Editing a minibinder against a Bacillales post-transcriptional regulator

The target, a post-transcriptional regulator from Bacillales or one domain of it: MQIPFFGLYEKVQLILTNKIEEFHYYGYDSITEQDLWKYCIDKVWRKRDVQNMRLHELTAGIFGATASEVLSYMQIKDFKRNELNLKLSNEELQGLFHPLKE

The starting minibinder, 82 residues long: PSEEERRRRERLKPYFEVLASVVARHAGMTEGNKQALARILEVNSDSEKLKEMIRELIEEFKDKVDPEELEAFEIIERELDA

Predicted starting complex, target first:
């Protein structure tokens, strides 16, 4: 299961869907329900005991998210992943094309 | 939506607005987010997930509301059971 707190996710899925439709209406088409959910888990509720949060608390947190905050969260994750991949690729290419190391 | 569904939504709209207001007051939601919640609650579908969500929200606040707000909750619950 790749969705953290899946039972809670299902419980609030209509709230997530509505928020994503709002984001898409304003032109932020790349944000998915799972992106929003992971953002809430990792940033909004980082210091909360999410398993025991009440429904109104989950609802309010989701509604309070902005597209810019979610995109920033997504971009930071993508940058870290891409930086690691580029570093590994560069090490492989350097091994192929450097007969003498400096 | 059908004409009957439109009339039902309009009849129930003030009661869902009360529920959204109770949630927003306790959770510190903006007016815009309160209105968005009220619209989600108002949409009458055959979705049992929406009905379950509404029942759970009401249960979270039944002991934290005044008599007029409680009456609105009771009206919503009767409609969910209809």
């Amino acid at each position: 299961m790749q969705i953290p707190f899946f039972g809670l996710y299902e419980k609030v899925q209509l709230i997530l869907t509505n928020k994503i439709e709002e984001f898409h209406y304003y032109g932020y088409d790349s944000i998915t329900e799972q992106d929003l959910w992971k953002y809430c888990i990792d940033k909004v509720w980082r210091k909360r005991d999410v398993q025991n949060m009440r429904l109104h608390e989950l609802t309010a947190g989701i509604f309070g998210a902005t597209a810019s905050e979610v995109l920033s969260y997504m971009q930071i994750k993508d940058f870290k992943r891409n930086e690691l991949n580029l570093k590994l690729s560069n090490e492989e290419l350097q091994g192929l094309f450097h007969p003498l190391k400096e | 939506p059908s004409e009957e569904e439109r009339r039902r939504r309009e009849r129930l709209k003030p009661y869902f607005e009360v529920l959204a207001s109770v949630v927003a007051r306790h959770a510190g939601m903006t007016e815009g987010n309160k209105q968005a919640l009220a619209r989600i609650l108002e949409v009458n579908s055959d979705s049992e997930k929406l009905k379950e969500m509404i029942r759970e929200l009401i249960e979270e606040f039944k002991d934290k509301v005044d008599p007029e707000e409680l009456e609105a909750f009771e009206i919503i619950e009767r409609e969910l059971d209809a």

The site is mostly helical. Target Leu14, Ile15, Leu55 and Phe63 offer a hydrophobic surface, accompanied by the polar target residues Lys11, Arg54 and His56. The binder's second helix lies against target Phe63, while its third runs from target Leu14 to target His56. Below, residues belong to the binder unless marked as the target's.

Each design is made from, and compared with, the best so far, called the baseline. All structures, and every gain, loss or tie, are computational estimates rather than measurements.

1. The edit p.Asn33Val, in helix 2, ranks far worse than the baseline. Asn33 rests against target Phe63 and hydrogen-bonds to its backbone, a bond valine's side chain cannot make. The new complex is not reliably modelled, so blaming that loss is an inference.

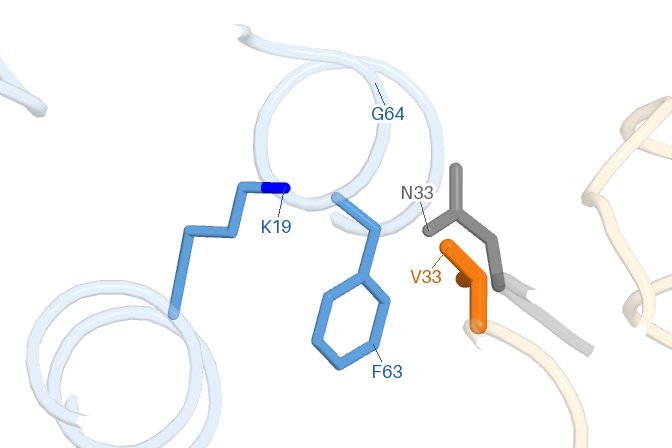
Close-up of p.Asn33Val, with the old side chain gray, the new one orange, and target Lys19, Phe63 and Gly64 blue. Only one of the repeated predictions is pictured each time, with dashes for its possible hydrogen bonds; some don't hold up in repeat predictions, and the text doesn't count them.

2. With p.Met29Phe/p.Met53Leu, in a loop and helix 3 respectively, the design scores far below the baseline. Both positions keep their partners, and Phe29 adds target Thr59. However, Ala36 leaves target Phe63 and Leu57 leaves target Leu55. Replacing flexible methionines may disturb neighbouring packing, though neither edit is tested alone.

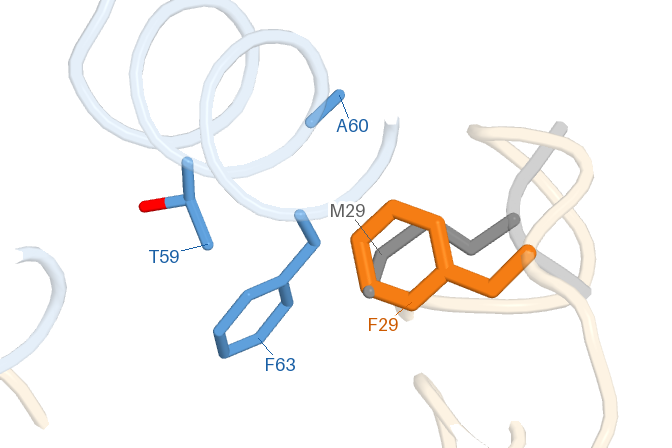
The edit p.Met29Phe beside target Thr59, Ala60 and Phe63.

3. Combining p.Asn33Thr/p.Phe61Glu, in helices 2 and 3, ranks far worse and yields no dependable arrangement. Threonine may be too short to reach the backbone of target Phe63, while glutamate removes the ring that lay against target His56. Either could be responsible.

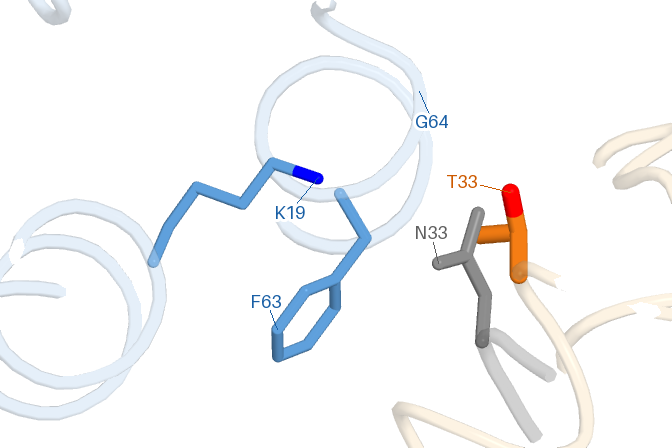
The edit p.Asn33Thr with target Lys19, Phe63 and Gly64.

4. In helix 1, p.His26Gly ranks better and becomes the baseline. Neither residue makes a persistent contact with the target here, so the contacts do not explain the gain.

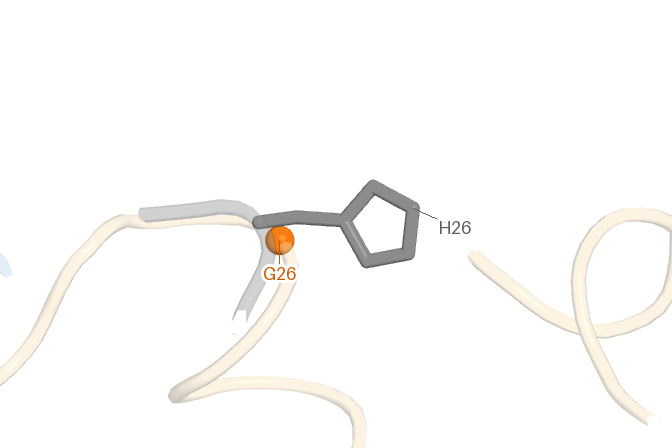
The edit p.His26Gly, with no target residue near enough to draw.

5. The helix 3 pair p.Glu56Ala/p.Glu60Asp scores far below the baseline. Ala56 still touches target Leu55 but gives up the salt bridge to target Lys11. Asp60 forms a salt bridge with target Arg54 and still bonds to target His56, yet loses the hydrogen bonds to the target backbone at Leu55 and His56. Both the missing charge and the shorter reach may matter.

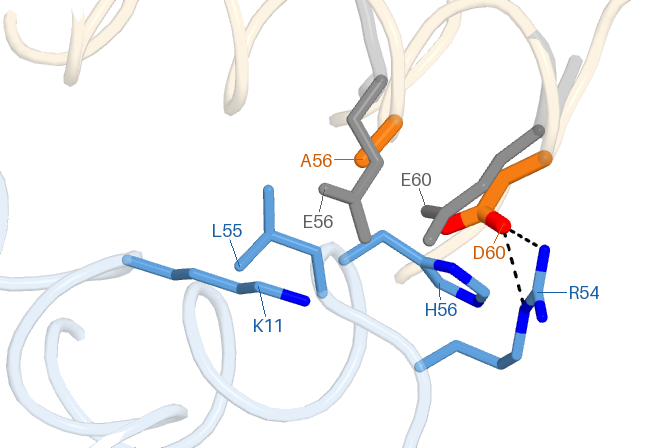
The edits p.Glu56Ala/p.Glu60Asp among target Lys11, Arg54, Leu55 and His56.

6. Editing helices 2 and 3 with p.Leu37Met/p.Leu57Tyr gives a design that ranks far worse. Tyr57 hydrogen-bonds to target Leu55 and His56, but the binder shifts: position 37 moves from target Phe63 to target His56, and Asn33 loses its backbone bond. The new bonds apparently do not compensate for the displacement.

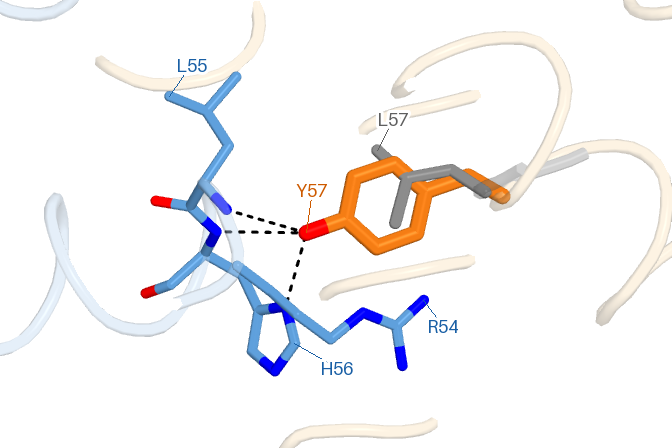
The edit p.Leu57Tyr near target Arg54, Leu55 and His56, with the old binder overlaid on the new pose.

7. The pair p.Leu57Phe/p.Asp66Ser, in helix 3 and a loop, scores above the baseline, and both edits are carried forward. Phe57 retains leucine's contacts with target Leu55 and His56 and extends to target Thr59, whereas position 66 has no lasting contact before or after. Fuller packing by the ring is a plausible cause, but it is not isolated.

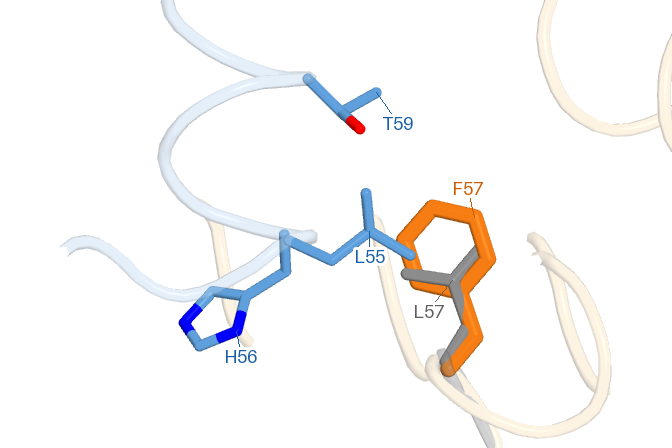
The edit p.Leu57Phe against target Leu55, His56 and Thr59.

8. Within helix 2, p.Asn33Ile/p.Leu37Trp ranks far worse. Ile33 touches target Phe63 without the hydrogen bond, and both Trp37 and Ile40 lose contact with that ring. Tryptophan may be too bulky for leucine's place, compounding the lost bond.

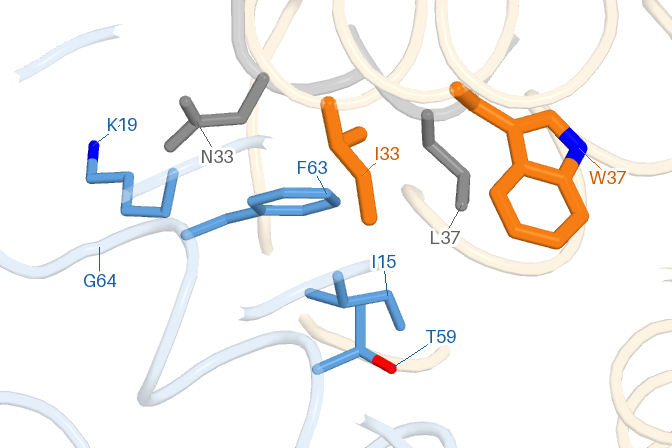
The edits p.Asn33Ile/p.Leu37Trp with target Ile15, Lys19, Thr59, Phe63 and Gly64.

9. Also in helix 2, p.Leu41Met scores about level with the baseline and is not kept. Neither hydrophobic side chain steadily engages the target, which fits the neutral result.

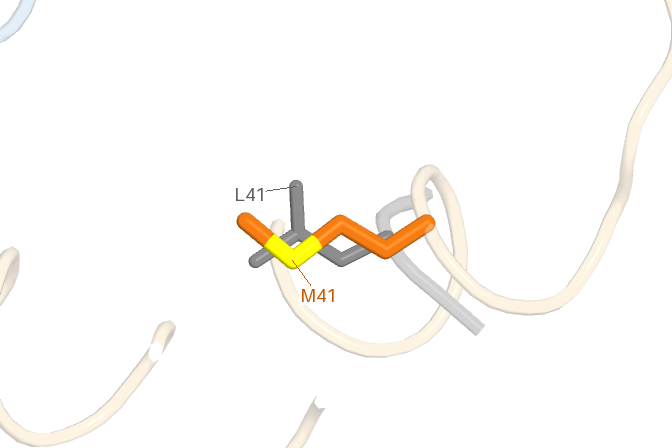
The edit p.Leu41Met, with no target residue in drawing range.

10. The helix 1 edit p.Arg9Gln leaves the ranking essentially unchanged, and the baseline stands. It removes a positive charge at a position with no regular target partner in either design.

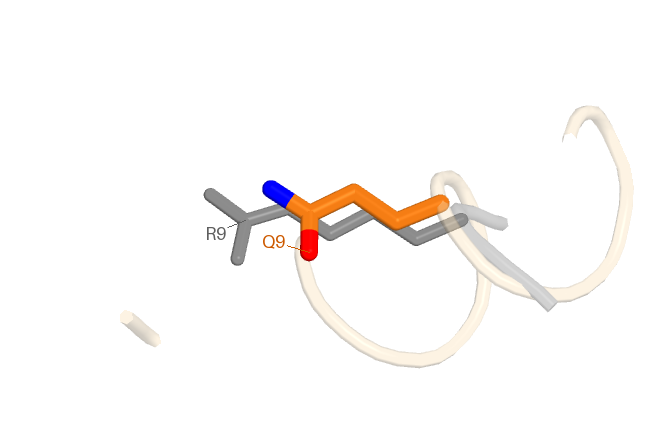
The edit p.Arg9Gln, too far from the target for any target residue to appear.

11. Applied to the current baseline, p.Asn33Val again ranks far worse. This time the model shows valine against target Phe63, lacking the backbone hydrogen bond. As a single edit, it is good evidence that hydrophobic contact cannot substitute for asparagine's amide here.

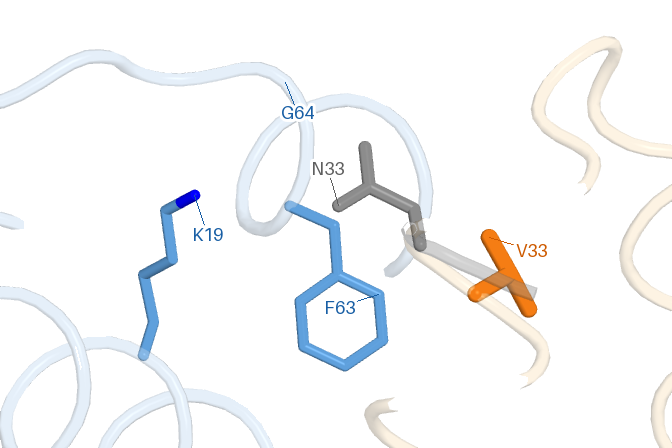
The edit p.Asn33Val next to target Lys19, Phe63 and Gly64.

12. With p.Ala36Lys/p.Ile40Met in helix 2, the design roughly ties the baseline and is not adopted. Ala36 only grazes target Asn18 and Phe63; Lys36 forms a salt bridge with target Glu22 but approaches the positive target Lys19. Met40 keeps target Ile15 and Asn18 while losing target Phe63. Gains and losses may cancel.

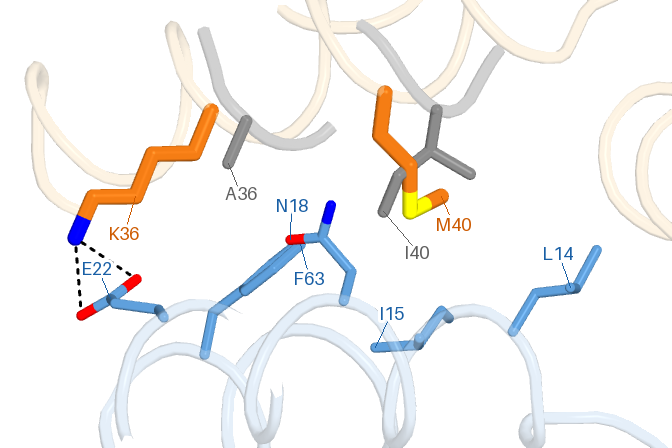
The edits p.Ala36Lys/p.Ile40Met among target Leu14, Ile15, Asn18, Glu22 and Phe63.

13. The helix 1 pair p.Phe16Tyr/p.Ala27Ser ranks about the same, so neither edit is kept. Position 16 has no stable target contact with either ring. Ala27 sits against target His56, whereas serine merely brushes it and target Ala60, and Met29 picks up target Thr59. These small adjustments appear tolerated.

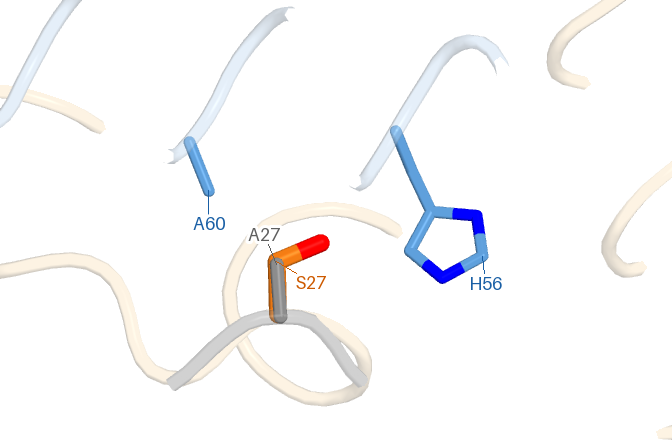
The edit p.Ala27Ser near target His56 and Ala60.

14. Restoring starting residues through p.Gly26His/p.Phe57Leu scores far below the baseline. Position 26 loses the faint contact glycine now has with target His56, and position 57 no longer reaches target Thr59. Only Ser66 distinguishes this design from the start, so it seems insufficient alone to explain the accumulated gain.

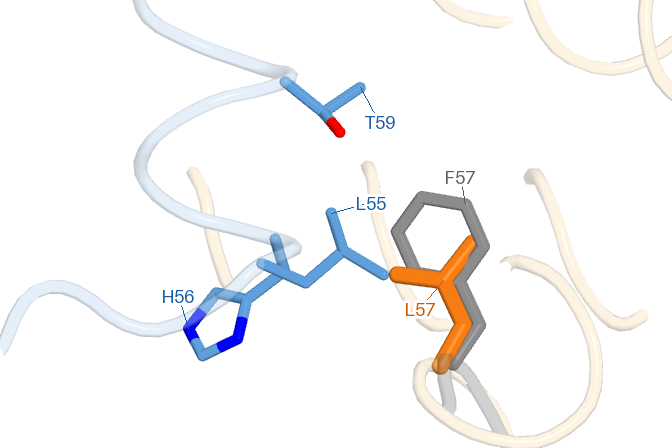
The edit p.Phe57Leu with target Leu55, His56 and Thr59.

15. The design carrying p.Leu37Arg/p.Glu56Pro, in helices 2 and 3, ranks far worse, and its placement is uncertain. Arginine puts a charge where leucine met target Phe63. Proline removes the carboxylate that paired with target Lys11 and tends to break helices. Each is a plausible cause.

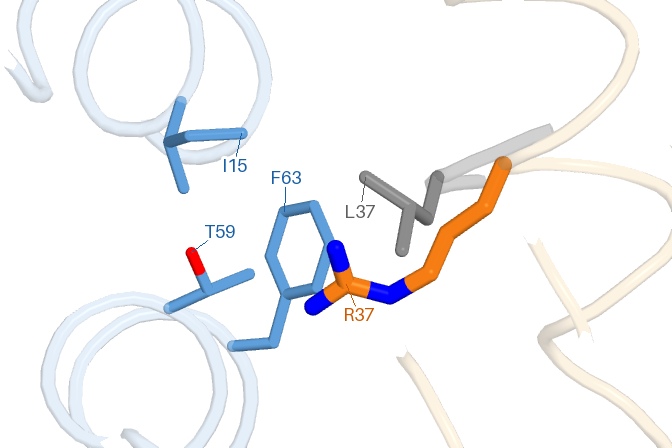
The edit p.Leu37Arg overlaid on the earlier pose, with target Ile15, Thr59 and Phe63.

16. On its own, p.Leu37His scores far below the baseline. Histidine still meets target Phe63, but Lys49, Glu56 and Phe57 lose packing against target Leu14, Lys11 and Thr59 respectively, despite gains at Met29 and Glu60. A polar ring probably suits this hydrophobic spot poorly, with effects reaching helix 3.

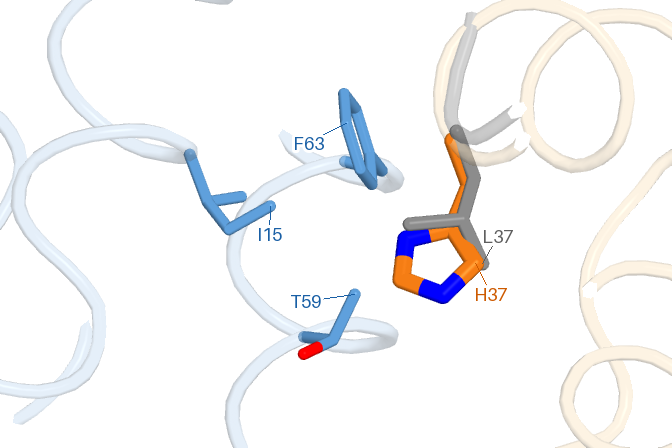
The edit p.Leu37His beside target Ile15, Thr59 and Phe63.

17. Reversing a helix 3 charge with p.Glu60Lys ranks far worse. Glu60 pairs with target Arg54 and hydrogen-bonds to target His56 and the target backbone at Leu55 and His56. No trustworthy complex emerges, but lysine cannot accept hydrogen bonds as a carboxylate does and would be expected to repel the arginine.

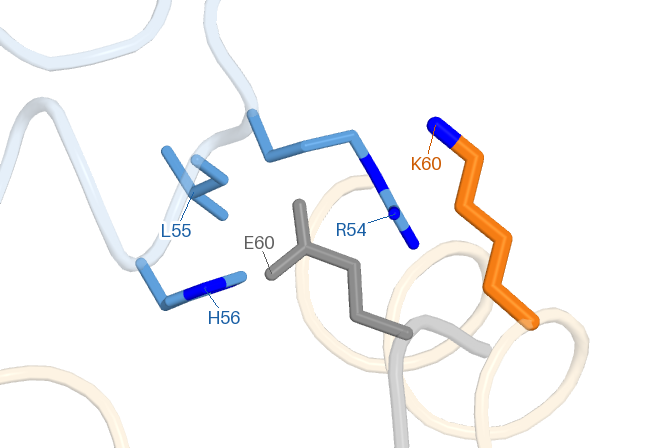
The edit p.Glu60Lys superimposed on the earlier pose, with target Arg54, Leu55 and His56.

18. In helix 3, p.Lys49Leu/p.Met53Gln scores far below the baseline. Leucine cannot reproduce Lys49's hydrogen bond to target Gln13, and glutamine brings a polar amide where Met53 met target Ile15 and Leu55. Without a reliable model of the complex, both explanations remain tentative.

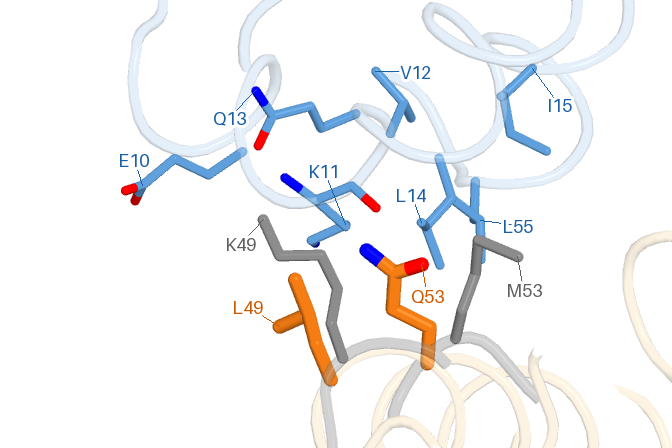
The edits p.Lys49Leu/p.Met53Gln placed on the earlier pose, with target residues including Gln13, Leu14, Ile15 and Leu55.

The best overall is design 7, which carries p.His26Gly/p.Leu57Phe/p.Asp66Ser, ranks far better than the start and has a confidently predicted interface.

Its sequence: PSEEERRRRERLKPYFEVLASVVARGAGMTEGNKQALARILEVNSDSEKLKEMIREFIEEFKDKVSPEELEAFEIIERELDA

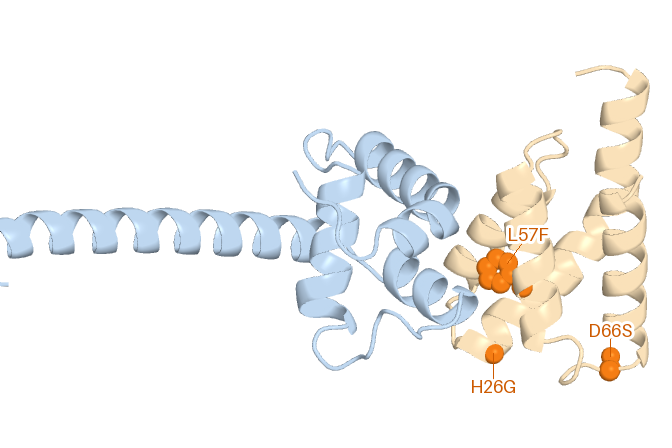
The final complex, with the target pale blue, the binder pale orange and side chains that differ from the start as orange spheres.

For this target, the predictions favor hydrophobic packing supported by precisely placed polar groups. Single edits give the clearest guidance: an asparagine at 33 to bond to the backbone of target Phe63, a leucine at 37 against its ring, and a glutamate at 60 to engage target Arg54, Leu55 and His56. Paired edits more tentatively support methionines at 29 and 53, Lys49 near target Gln13, Glu56 opposite target Lys11, and phenylalanines at 57 and 61 around target His56. Glycine is preferred to histidine at 26, for reasons the contacts leave unclear.

The predictions argue against beta-branched residues at 33, polar or bulky replacements at 37, and a positive charge at 60. Shortening the glutamates at 56 and 60 together also fares poorly. Extra contacts look most promising when they leave the existing backbone hydrogen bonds and the packing around target Phe63 intact.